# Minibinder substitutions against an Actinomycetospora PIG-L family deacetylase

The target was a PIG-L family deacetylase from Actinomycetospora, possibly a single domain of it.

Target sequence: MTRDLTGPGTAEARWRDSAFLAALPRVAPADVRPSGRAVVVAPHPDDETLGAGGTLAAWASGAEPLDLVVVAVTDGEASHPDSPTLGREELAVRRDEERRRALAALGLDDAAPGDAAPGDVTPADAAPRRSTVTVVRAGLPDGGVAGHRGALTEVLDDVLHPGDTVLAPVTGDGHPDHDVVAEVAADAADRHGVALWRYAIWLWHWADPLTTDDAGTPAVPHDDAVAVTLPEAALRAKQDAVACFTTQVQPLSADPRDASILPPEVLARLLRDVEVLWRTGP

Starting minibinder: SNMTPREKLEELRKELEELEKIAKEDPSAAERIEILAEISQNAPYETEEENIEFAALLVRAVALM

Predicted starting complex, target first:
């Protein structure tokens, strides 16, 4: 469901003071770590970092190396559609560079070029593996994912392996691309028999912890939600990674068409010392 | 700005120190966010390095809330 995402959104103080976050079961990252590969489906570059970056960093620094796949659905090229400063092609290139630096800040080494199939066996005498990431760029149009559900389905069918855990946007996050990705990822996870977890980006912006919608339904789903408590090092890694997205966290220029996508009011909801994940069963 | 990169970094550091002082002295999240929103308008700076440094300071300040 598309929501109005203009303006500063719901103040983080309202979320912090609310019973919603306080009532969530608190878990350590290790308690919810996937037993196999993690596959994060990110509608735009930064969504994986904003929604789950602290959890990913904590997993990446654990005793066992994390094998991560990021499915980059779009290149985020339309974040500033009328910018007098950066065109769409230039922005896509810049956001890819920012994501690479952000993933490195989370403790994830870029996999070797051409290694799109994590799970290749490591020779018995090899040095201990580090946590790695493979980015699969689907290249779907930013703002137009609804018209390309079939292509996204094909990308997910090619990527997903038995034993994977998929992380995707929460249903009803409120951005049209996020809502389509949430639907397609859920269908793919079900068809492949893999676990599906959810993260939120824009839900925190438009929803309010104390208000129901016009039908009386709570705006924020709380079934199966946990608050992943971020260790200090993971929170710092997330902050460093988020800061890599300079095109998103700062204005591109003084022109109003270049205004920040992630101003402090928005970032405050995405830099908590917890990350909320919704876990759904197989 | 015609400030050197070192001068810009010192200005950013002073802004972070001010934000930390405000966070410790006044717990109102709304007031701190308004100040951070005003400071965010200092970007962009002239170089990518300066913008990365400013973004790091801004993100840390927001996270202290």
């Amino acid at each position: 469901m598309t929501r109005d995402l203009t303006g500063p959104g719901t103040a983080e103080a309202r979320w912090r003071d609310s019973a919603f976050l306080a009532a969530l079961p608190r878990v350590a990252p290790a308690d919810v770590r996937p037993s196999g590969r993690a596959v994060v489906v990110a509608p735009h570059p930064d969504d994986e970092t904003l929604g789950a970056g602290g959890t990913l960093a904590a997993w990446a620094s654990g005793a066992e190396p994390l094998d991560l796949v990021v499915v980059a659905v779009t290149d985020g090229e339309a974040s500033h559609p009328d910018s007098p400063t950066l065109g769409r092609e230039e922005l896509a290139v810049r956001r890819d560079e920012e994501r690479r630096r952000a993933l490195a800040a989370l403790g994830l080494d870029d996999a070797a070029p051409g290694d799109a199939a994590p799970g290749d066996v490591t020779p018995a005498d090899a040095a201990p593996r580090r946590s790695t990431v493979t980015v699969v760029r689907a290249g779907l149009p930013d703002g137009g994912v609804a018209g390309h559900r079939g292509a996204l389905t094909e990308v997910l069918d090619d990527v997903l392996h038995p034993g994977d855990t998929v992380l995707a946007p929460v249903t009803g996050d409120g951005h049209p691309d996020h809502d389509v990705v949430a639907e397609v990822a859920a269908d793919a996870a079900d068809r492949h028999g893999v676990a599906l977890w959810r993260y939120a980006i824009w839900l925190w912006h438009w929803a309010d912890p104390l208000t129901t919608d016009d039908a009386g339904t709570p705006a924020v789903p709380h079934d199966d939600a946990v608050a992943v408590t971020l260790p200090e090092a993971a929170l710092r890694a997330k902050q460093d990674a988020v800061a890599c997205f300079t095109t998103q966290v700062q204005p591109l220029s003084a022109d109003p068409r270049d205004a920040s996508i992630l101003p402090p009011e928005v970032l405050a909801r995405l830099l908590r010392d917890v990350e909320v994940l919704w876990r759904t069963g197989p | 700005s015609n400030m050197t990169p070192r001068e810009k970094l010192e200005e950013l550091r002073k802004e972070l120190e001010e934000l930390e002082k405000i966070a410790k002295e006044d717990p109102s999240a709304a007031e701190r966010i308004e100040i951070l929103a005003e400071i965010s308008q200092n970007a962009p700076y002239e170089t990518e390095e300066e913008n990365i440094e400013f973004a790091a300071l801004l993100v840390r300040a927001v996270a202290l809330m």

All structures and binding outcomes here were predicted computationally, and none was measured in an assay.

## 1. I33A/N51K

Binder Ile33, in helix 2, lay against the target's Pro264 and Glu265, while Asn51, in helix 3, hydrogen-bonded to target Gln250. Calculations indicated that I33A/N51K disfavored complex formation relative to the starting design. Ala33 made no lasting contact, Lys51 kept a backbone hydrogen bond to Gln250, and the binder's Ala43 and Pro44 lost their contacts. Shrinking the isoleucine may have loosened the interface.

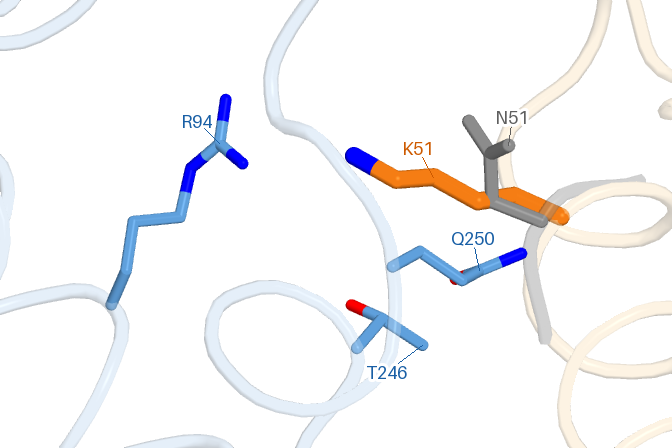
N51K beside target Arg94, Thr246 and Gln250, with the old side chain gray, the new one orange and target residues blue. These views use one predicted model apiece and draw its polar contacts as dashes; the discussion ignores those that don't recur across predictions.

## 2. A55L/M65E

Binder Ala55, in helix 3, rested on target Ala243, and the terminal Met65 grazed target Arg16. The model predicted greatly impaired binding for this mutant. It gave no reliable bound structure, possibly because leucine was too bulky beside Ala243.

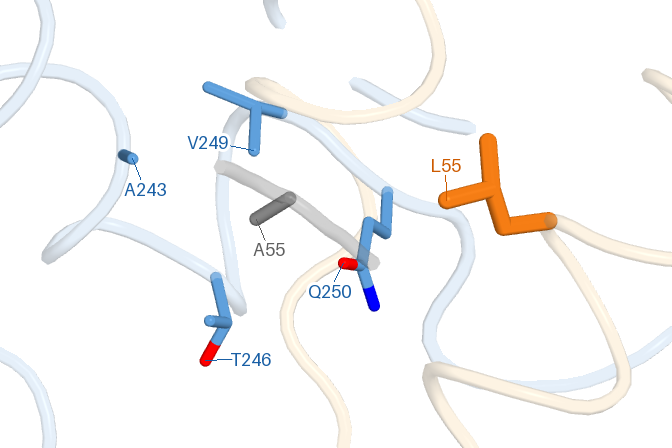
A55L laid onto the earlier pose, with target Ala243, Thr246, Val249 and Gln250.

## 3. A29D/I52M

Binder Ala29, in helix 2, brushed the target's Ala13 and Arg16, and Ile52, in helix 3, brushed its Arg101 and Thr246. With both substitutions, predicted binding stayed about level, and the starting design was retained. Asp29 formed a salt bridge with Arg16 and Met52 leaned on Arg101. The loss of binder Arg60's salt bridge to target Asp240 may have offset these gains.

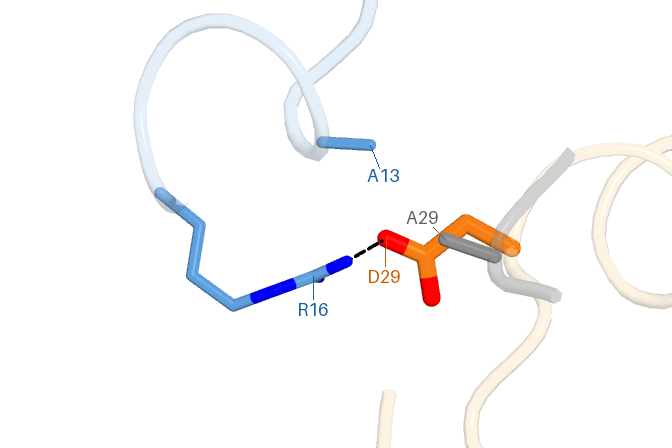
A29D with target Ala13 and Arg16.

## 4. E48F/V59L

In binder helix 3, Glu48 formed a salt bridge with target Arg101, and Val59 nestled among the target's Gln239, Val242, Ala243 and Leu271. Predicted affinity fell sharply with E48F/V59L. The model could not place the mutant confidently. Removing the charge, reshaping the side chain at 59, or both could have been responsible.

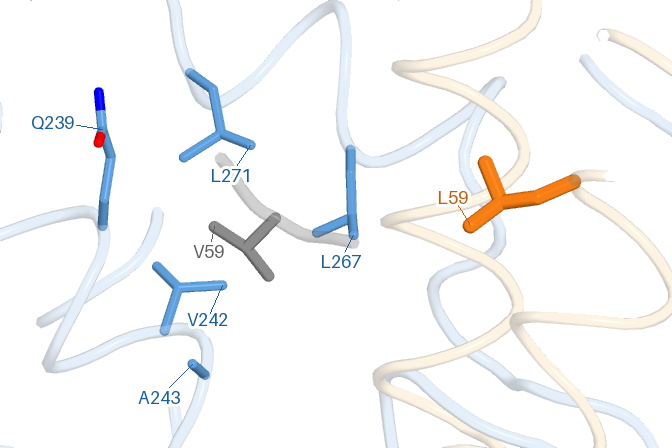
V59L laid onto the earlier pose, with target Gln239, Val242, Ala243, Leu267 and Leu271.

## 5. A55N/V62W

Binder Ala55 touched target Ala243, and Val62, late in helix 3, met the target's Pro264, Leu267, Ala268 and Leu271. Calculations indicated that A55N/V62W strongly favored complex formation, and it became the best design so far.

Asn55 hydrogen-bonded to the Ala243 backbone and to target Gln250, also touching target Thr246 and Val249. Trp62 covered Val249, Pro264 and Leu267. The binder shifted: Ile33 and Leu36 left Pro264, Glu20 paired with target Arg236, Glu48 hydrogen-bonded to Thr246, and Ile52 settled on target Arg101. A compact amide plausibly satisfied the polar groups while the indole buried nonpolar surface, but this mutant could not separate their effects.

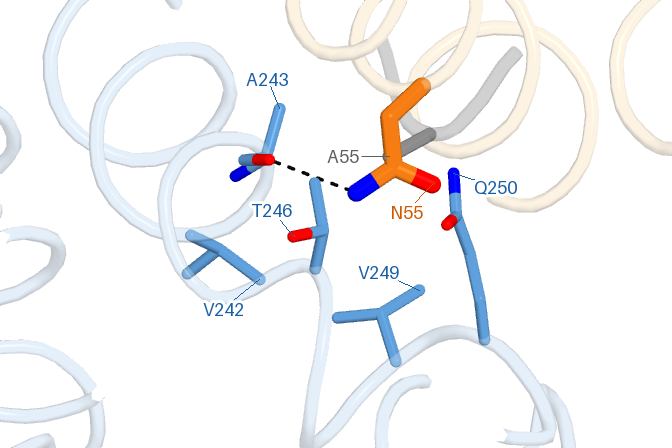
A55N with target Val242, Ala243, Thr246, Val249 and Gln250.

## 6. E49Q/I52L

In helix 3 of the A55N/V62W binder, Glu49 formed a salt bridge with target Arg101, and Ile52 lay on Arg101 and target Cys244. The model predicted impaired binding for E49Q/I52L. Gln49 had no stable partner, Leu52 only skimmed the surface, and binder Glu48 lost its hydrogen bond. Both charge and close fit probably mattered around this arginine.

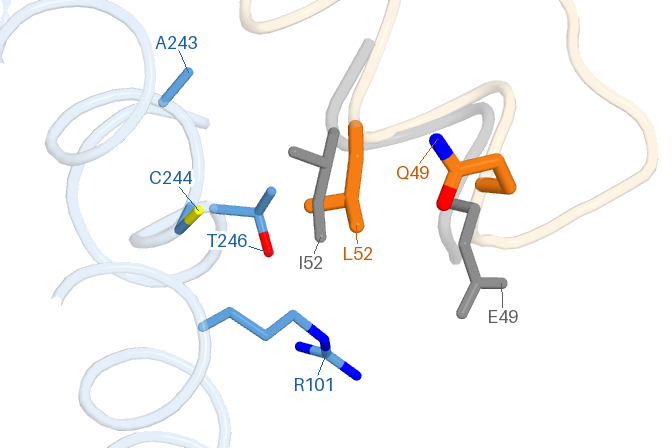
E49Q/I52L with target Arg101, Ala243, Cys244 and Thr246.

## 7. E49D/A63M

Binder Glu49 paired with target Arg101, while Ala63, near the end of helix 3, grazed target Gln239. Predicted binding went down steeply with these substitutions. Asp49 kept the salt bridge and Met63 reached the target's Leu267, Ala268 and Leu271, but binder Val59 came off target Ala243. Methionine may have propped the helix away from the surface.

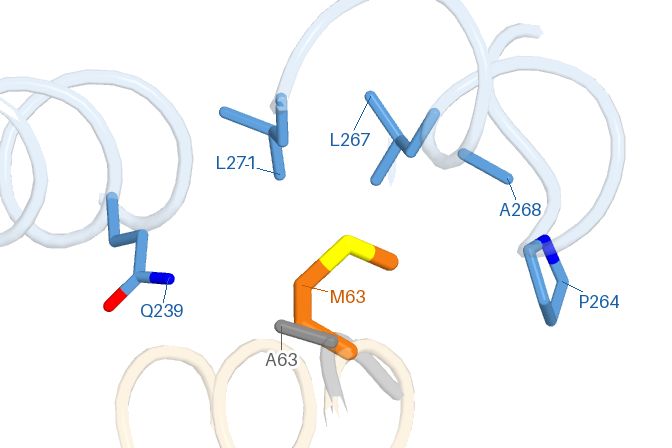
A63M with target Gln239, Pro264, Leu267, Ala268 and Leu271.

## 8. N51F/A56V

Binder Asn51 hydrogen-bonded to target Gln250, and Ala56, midway along helix 3, lightly touched the target's Asp240 and Ala243. Putting in N51F/A56V lowered predicted affinity greatly. Phe51 lay on target Thr246 and Gln250, and Val56 on Ala243. Despite new salt bridges elsewhere, the hydrogen bonds from binder positions 48 and 51 disappeared, suggesting that nonpolar bulk was a poor replacement.

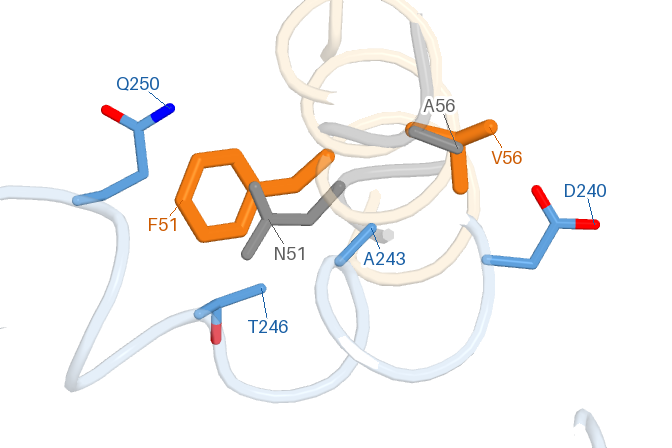
N51F/A56V with target Asp240, Ala243, Thr246 and Gln250.

## 9. E48D/R60E

Binder Glu48 hydrogen-bonded to target Thr246, and Arg60, in helix 3, lay against target Arg236 despite their like charges. Calculations indicated that E48D/R60E strongly disfavored complex formation. No dependable complex emerged. Aspartate may have been too short to reach Thr246, and Glu60 may have been repelled by target Asp240.

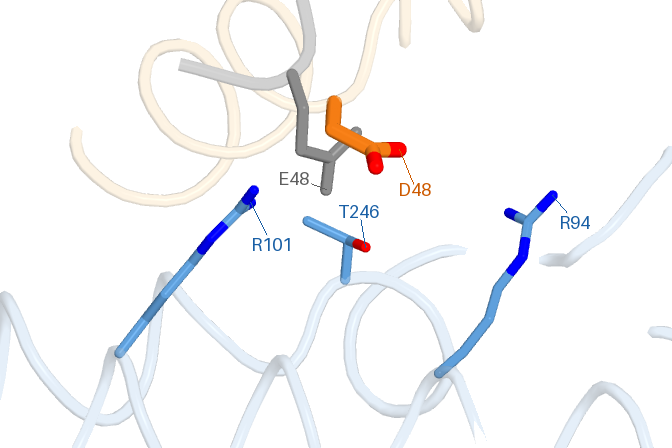
E48D with target Arg94, Arg101 and Thr246.

## 10. N55E/A63L

Binder Asn55 hydrogen-bonded to the target's Ala243 and Gln250, while Ala63 brushed its Gln239. The model predicted severely impaired binding. The mutant's placement was uncertain. A glutamate side chain cannot normally donate hydrogen bonds as an amide does, and leucine may have crowded the helix end.

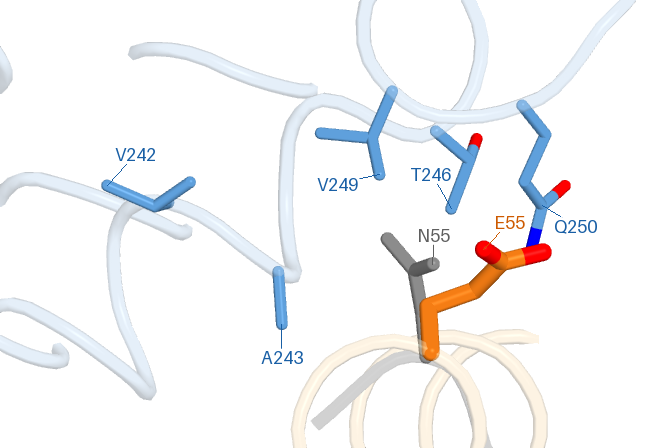
N55E laid onto the earlier pose, with target Val242, Ala243, Thr246, Val249 and Gln250.

## 11. R60E/W62I

Binder Arg60 touched target Arg236, and Trp62 covered the target's Val249, Pro264 and Leu267. With R60E/W62I, predicted binding dropped a long way. Glu60 hardly met Arg236, and Ile62 recovered the original valine's contacts. The binder shifted, returning helix 2 to Pro264 and breaking its Glu20 salt bridge. Both mutants carrying R60E fared badly, casting suspicion on an acid here without isolating it.

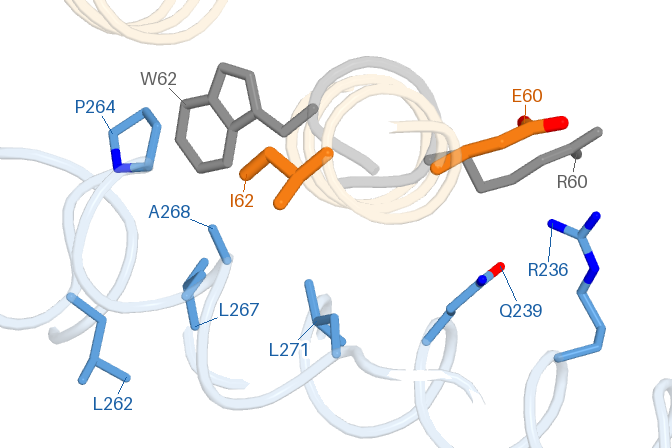
R60E/W62I with target Arg236, Gln239, Leu262, Pro264, Leu267, Ala268 and Leu271.

## 12. E48V/A56Y

Binder Glu48 hydrogen-bonded to target Thr246, and Ala56 grazed the target's Asp240 and Ala243. Predicted affinity fell markedly in this mutant. Tyr56 pressed on both of the alanine's neighbors, Val48 only skimmed target Arg101, and binder Glu20 lost its salt bridge. Valine could not replace the hydrogen bond, and tyrosine may have been too large.

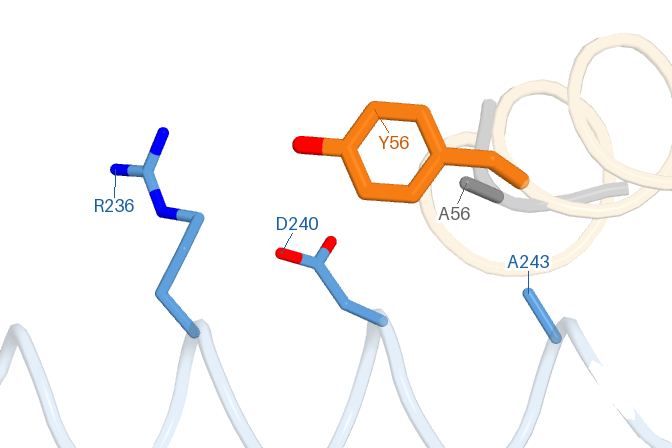
A56Y with target Arg236, Asp240 and Ala243.

## 13. N55G/W62Q

Binder Asn55 bridged the target's Ala243 and Gln250, and Trp62 lay across its Val249, Pro264 and Leu267. Calculations indicated that N55G/W62Q heavily disfavored complex formation. No trustworthy bound arrangement was found. Glycine removed the amide and tends to destabilize helices, while glutamine probably suited the nonpolar patch poorly.

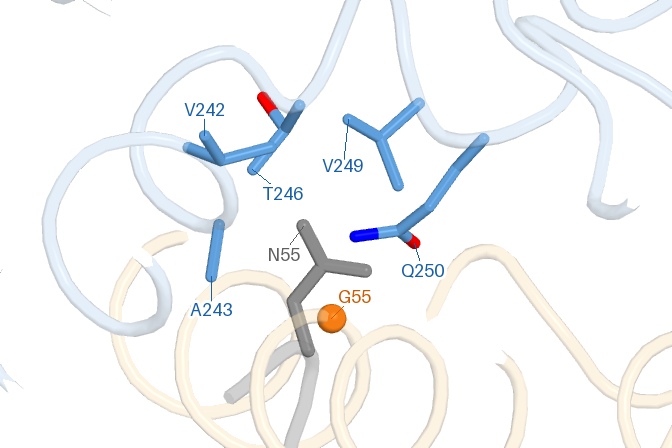
N55G with target Val242, Ala243, Thr246, Val249 and Gln250.

## 14. E49D/R60Q

Binder Glu49 paired with target Arg101, and Arg60 rested on target Arg236. The model predicted impaired binding for E49D/R60Q. Asp49 preserved the salt bridge, while Gln60 stayed on Arg236 and hydrogen-bonded to target Asp240. These contacts did not explain the decline.

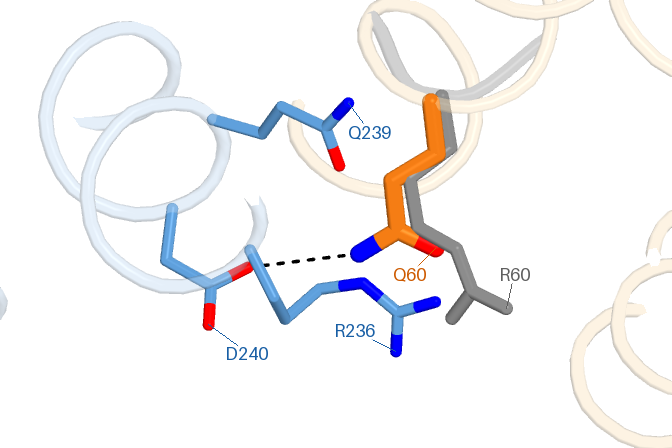
R60Q with target Arg236, Gln239 and Asp240.

## 15. N51H/W62V

Binder Asn51 hydrogen-bonded to target Gln250, and Trp62 touched the target's Val249, Pro264 and Leu267. Predicted binding stayed about the same, and the best design so far was kept. His51 leaned on target Thr246, Val62 regained its original contacts, and binder Val59 and Ala63 reached target Leu271. Tryptophan thus seemed dispensable, pointing to Asn55 as the main source of the earlier gain, although His51 could have compensated.

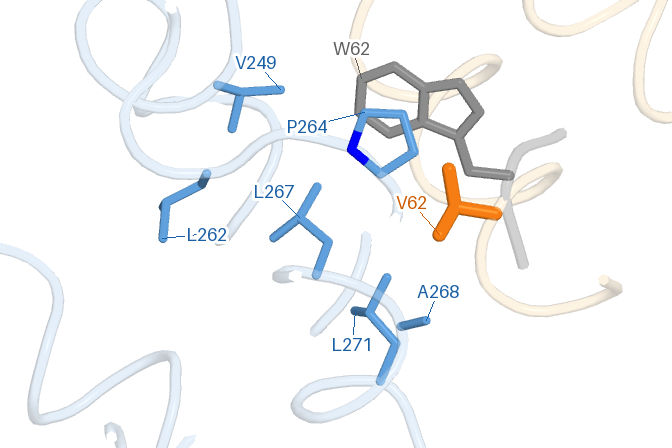
W62V with target Val249, Leu262, Pro264, Leu267, Ala268 and Leu271.

## 16. N55F/W62Y

Binder Asn55 hydrogen-bonded to the target's Ala243 and Gln250, while Trp62 occupied the patch around its Pro264. With N55F/W62Y, predicted affinity fell drastically. The model settled on no convincing complex. Phenylalanine, bulky and lacking polar groups, was the likelier cause, since tyrosine was a more conservative replacement.

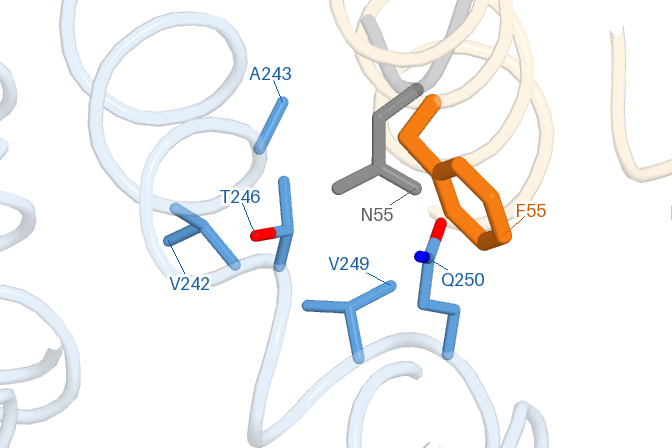
N55F with target Val242, Ala243, Thr246, Val249 and Gln250.

## 17. S40L/V59I

Binder Ser40, in helix 2, had no persistent target contact, and Val59 touched the target's Gln239 and Ala243. Calculations indicated that S40L/V59I favored complex formation, and both substitutions were kept. Ile59 additionally reached target Val242, while binder Ile52 gained target Ala243 and Asn55 lost target Thr246. Isoleucine probably filled the site better while keeping valine's beta branch. Leu40 remained off the target but might have stabilized its helix, so neither substitution could take sole credit.

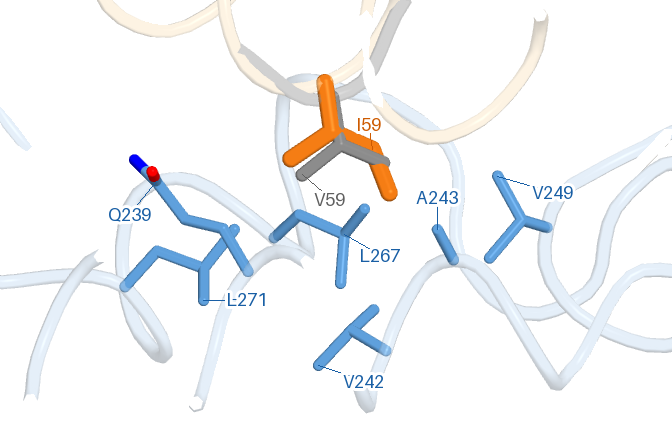
V59I with target Gln239, Val242, Ala243, Val249, Leu267 and Leu271.

## What the predictions favored

The best design overall was S40L/A55N/V59I/V62W, with a confidently modelled interface and far better predicted binding than the start.

Final sequence: SNMTPREKLEELRKELEELEKIAKEDPSAAERIEILAEILQNAPYETEEENIEFNALLIRAWALM

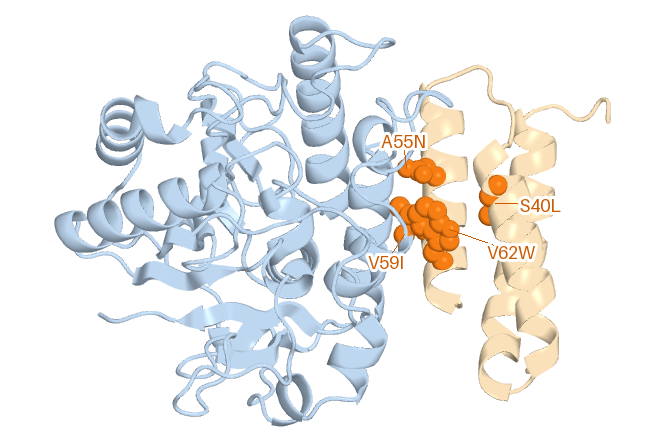
The final complex, with the target pale blue, the binder pale orange and side chains differing from the start as orange spheres.

Binder helix 3 carried most of the interface. The predictions favored asparagine at its position 55, hydrogen-bonding to the target's Ala243 backbone and Gln250. They favored a beta-branched hydrophobe at 59, against target Gln239, Val242 and Ala243, and a nonpolar residue at 62, where tryptophan or valine served against target Pro264 and Leu267.

Around the target's Arg101 and Thr246, the preferred binder residues were Glu48, Glu49 and Ile52, with asparagine or histidine at 51. Binder Glu20 and Arg60 met target Arg236.

The predictions argued against bulk, an acid or glycine at binder position 55, larger residues at 56 and 63, replacing the glutamates at 48 and 49, and an acid at 60. Every substitution was tested in a pair, so these preferences remained inferences.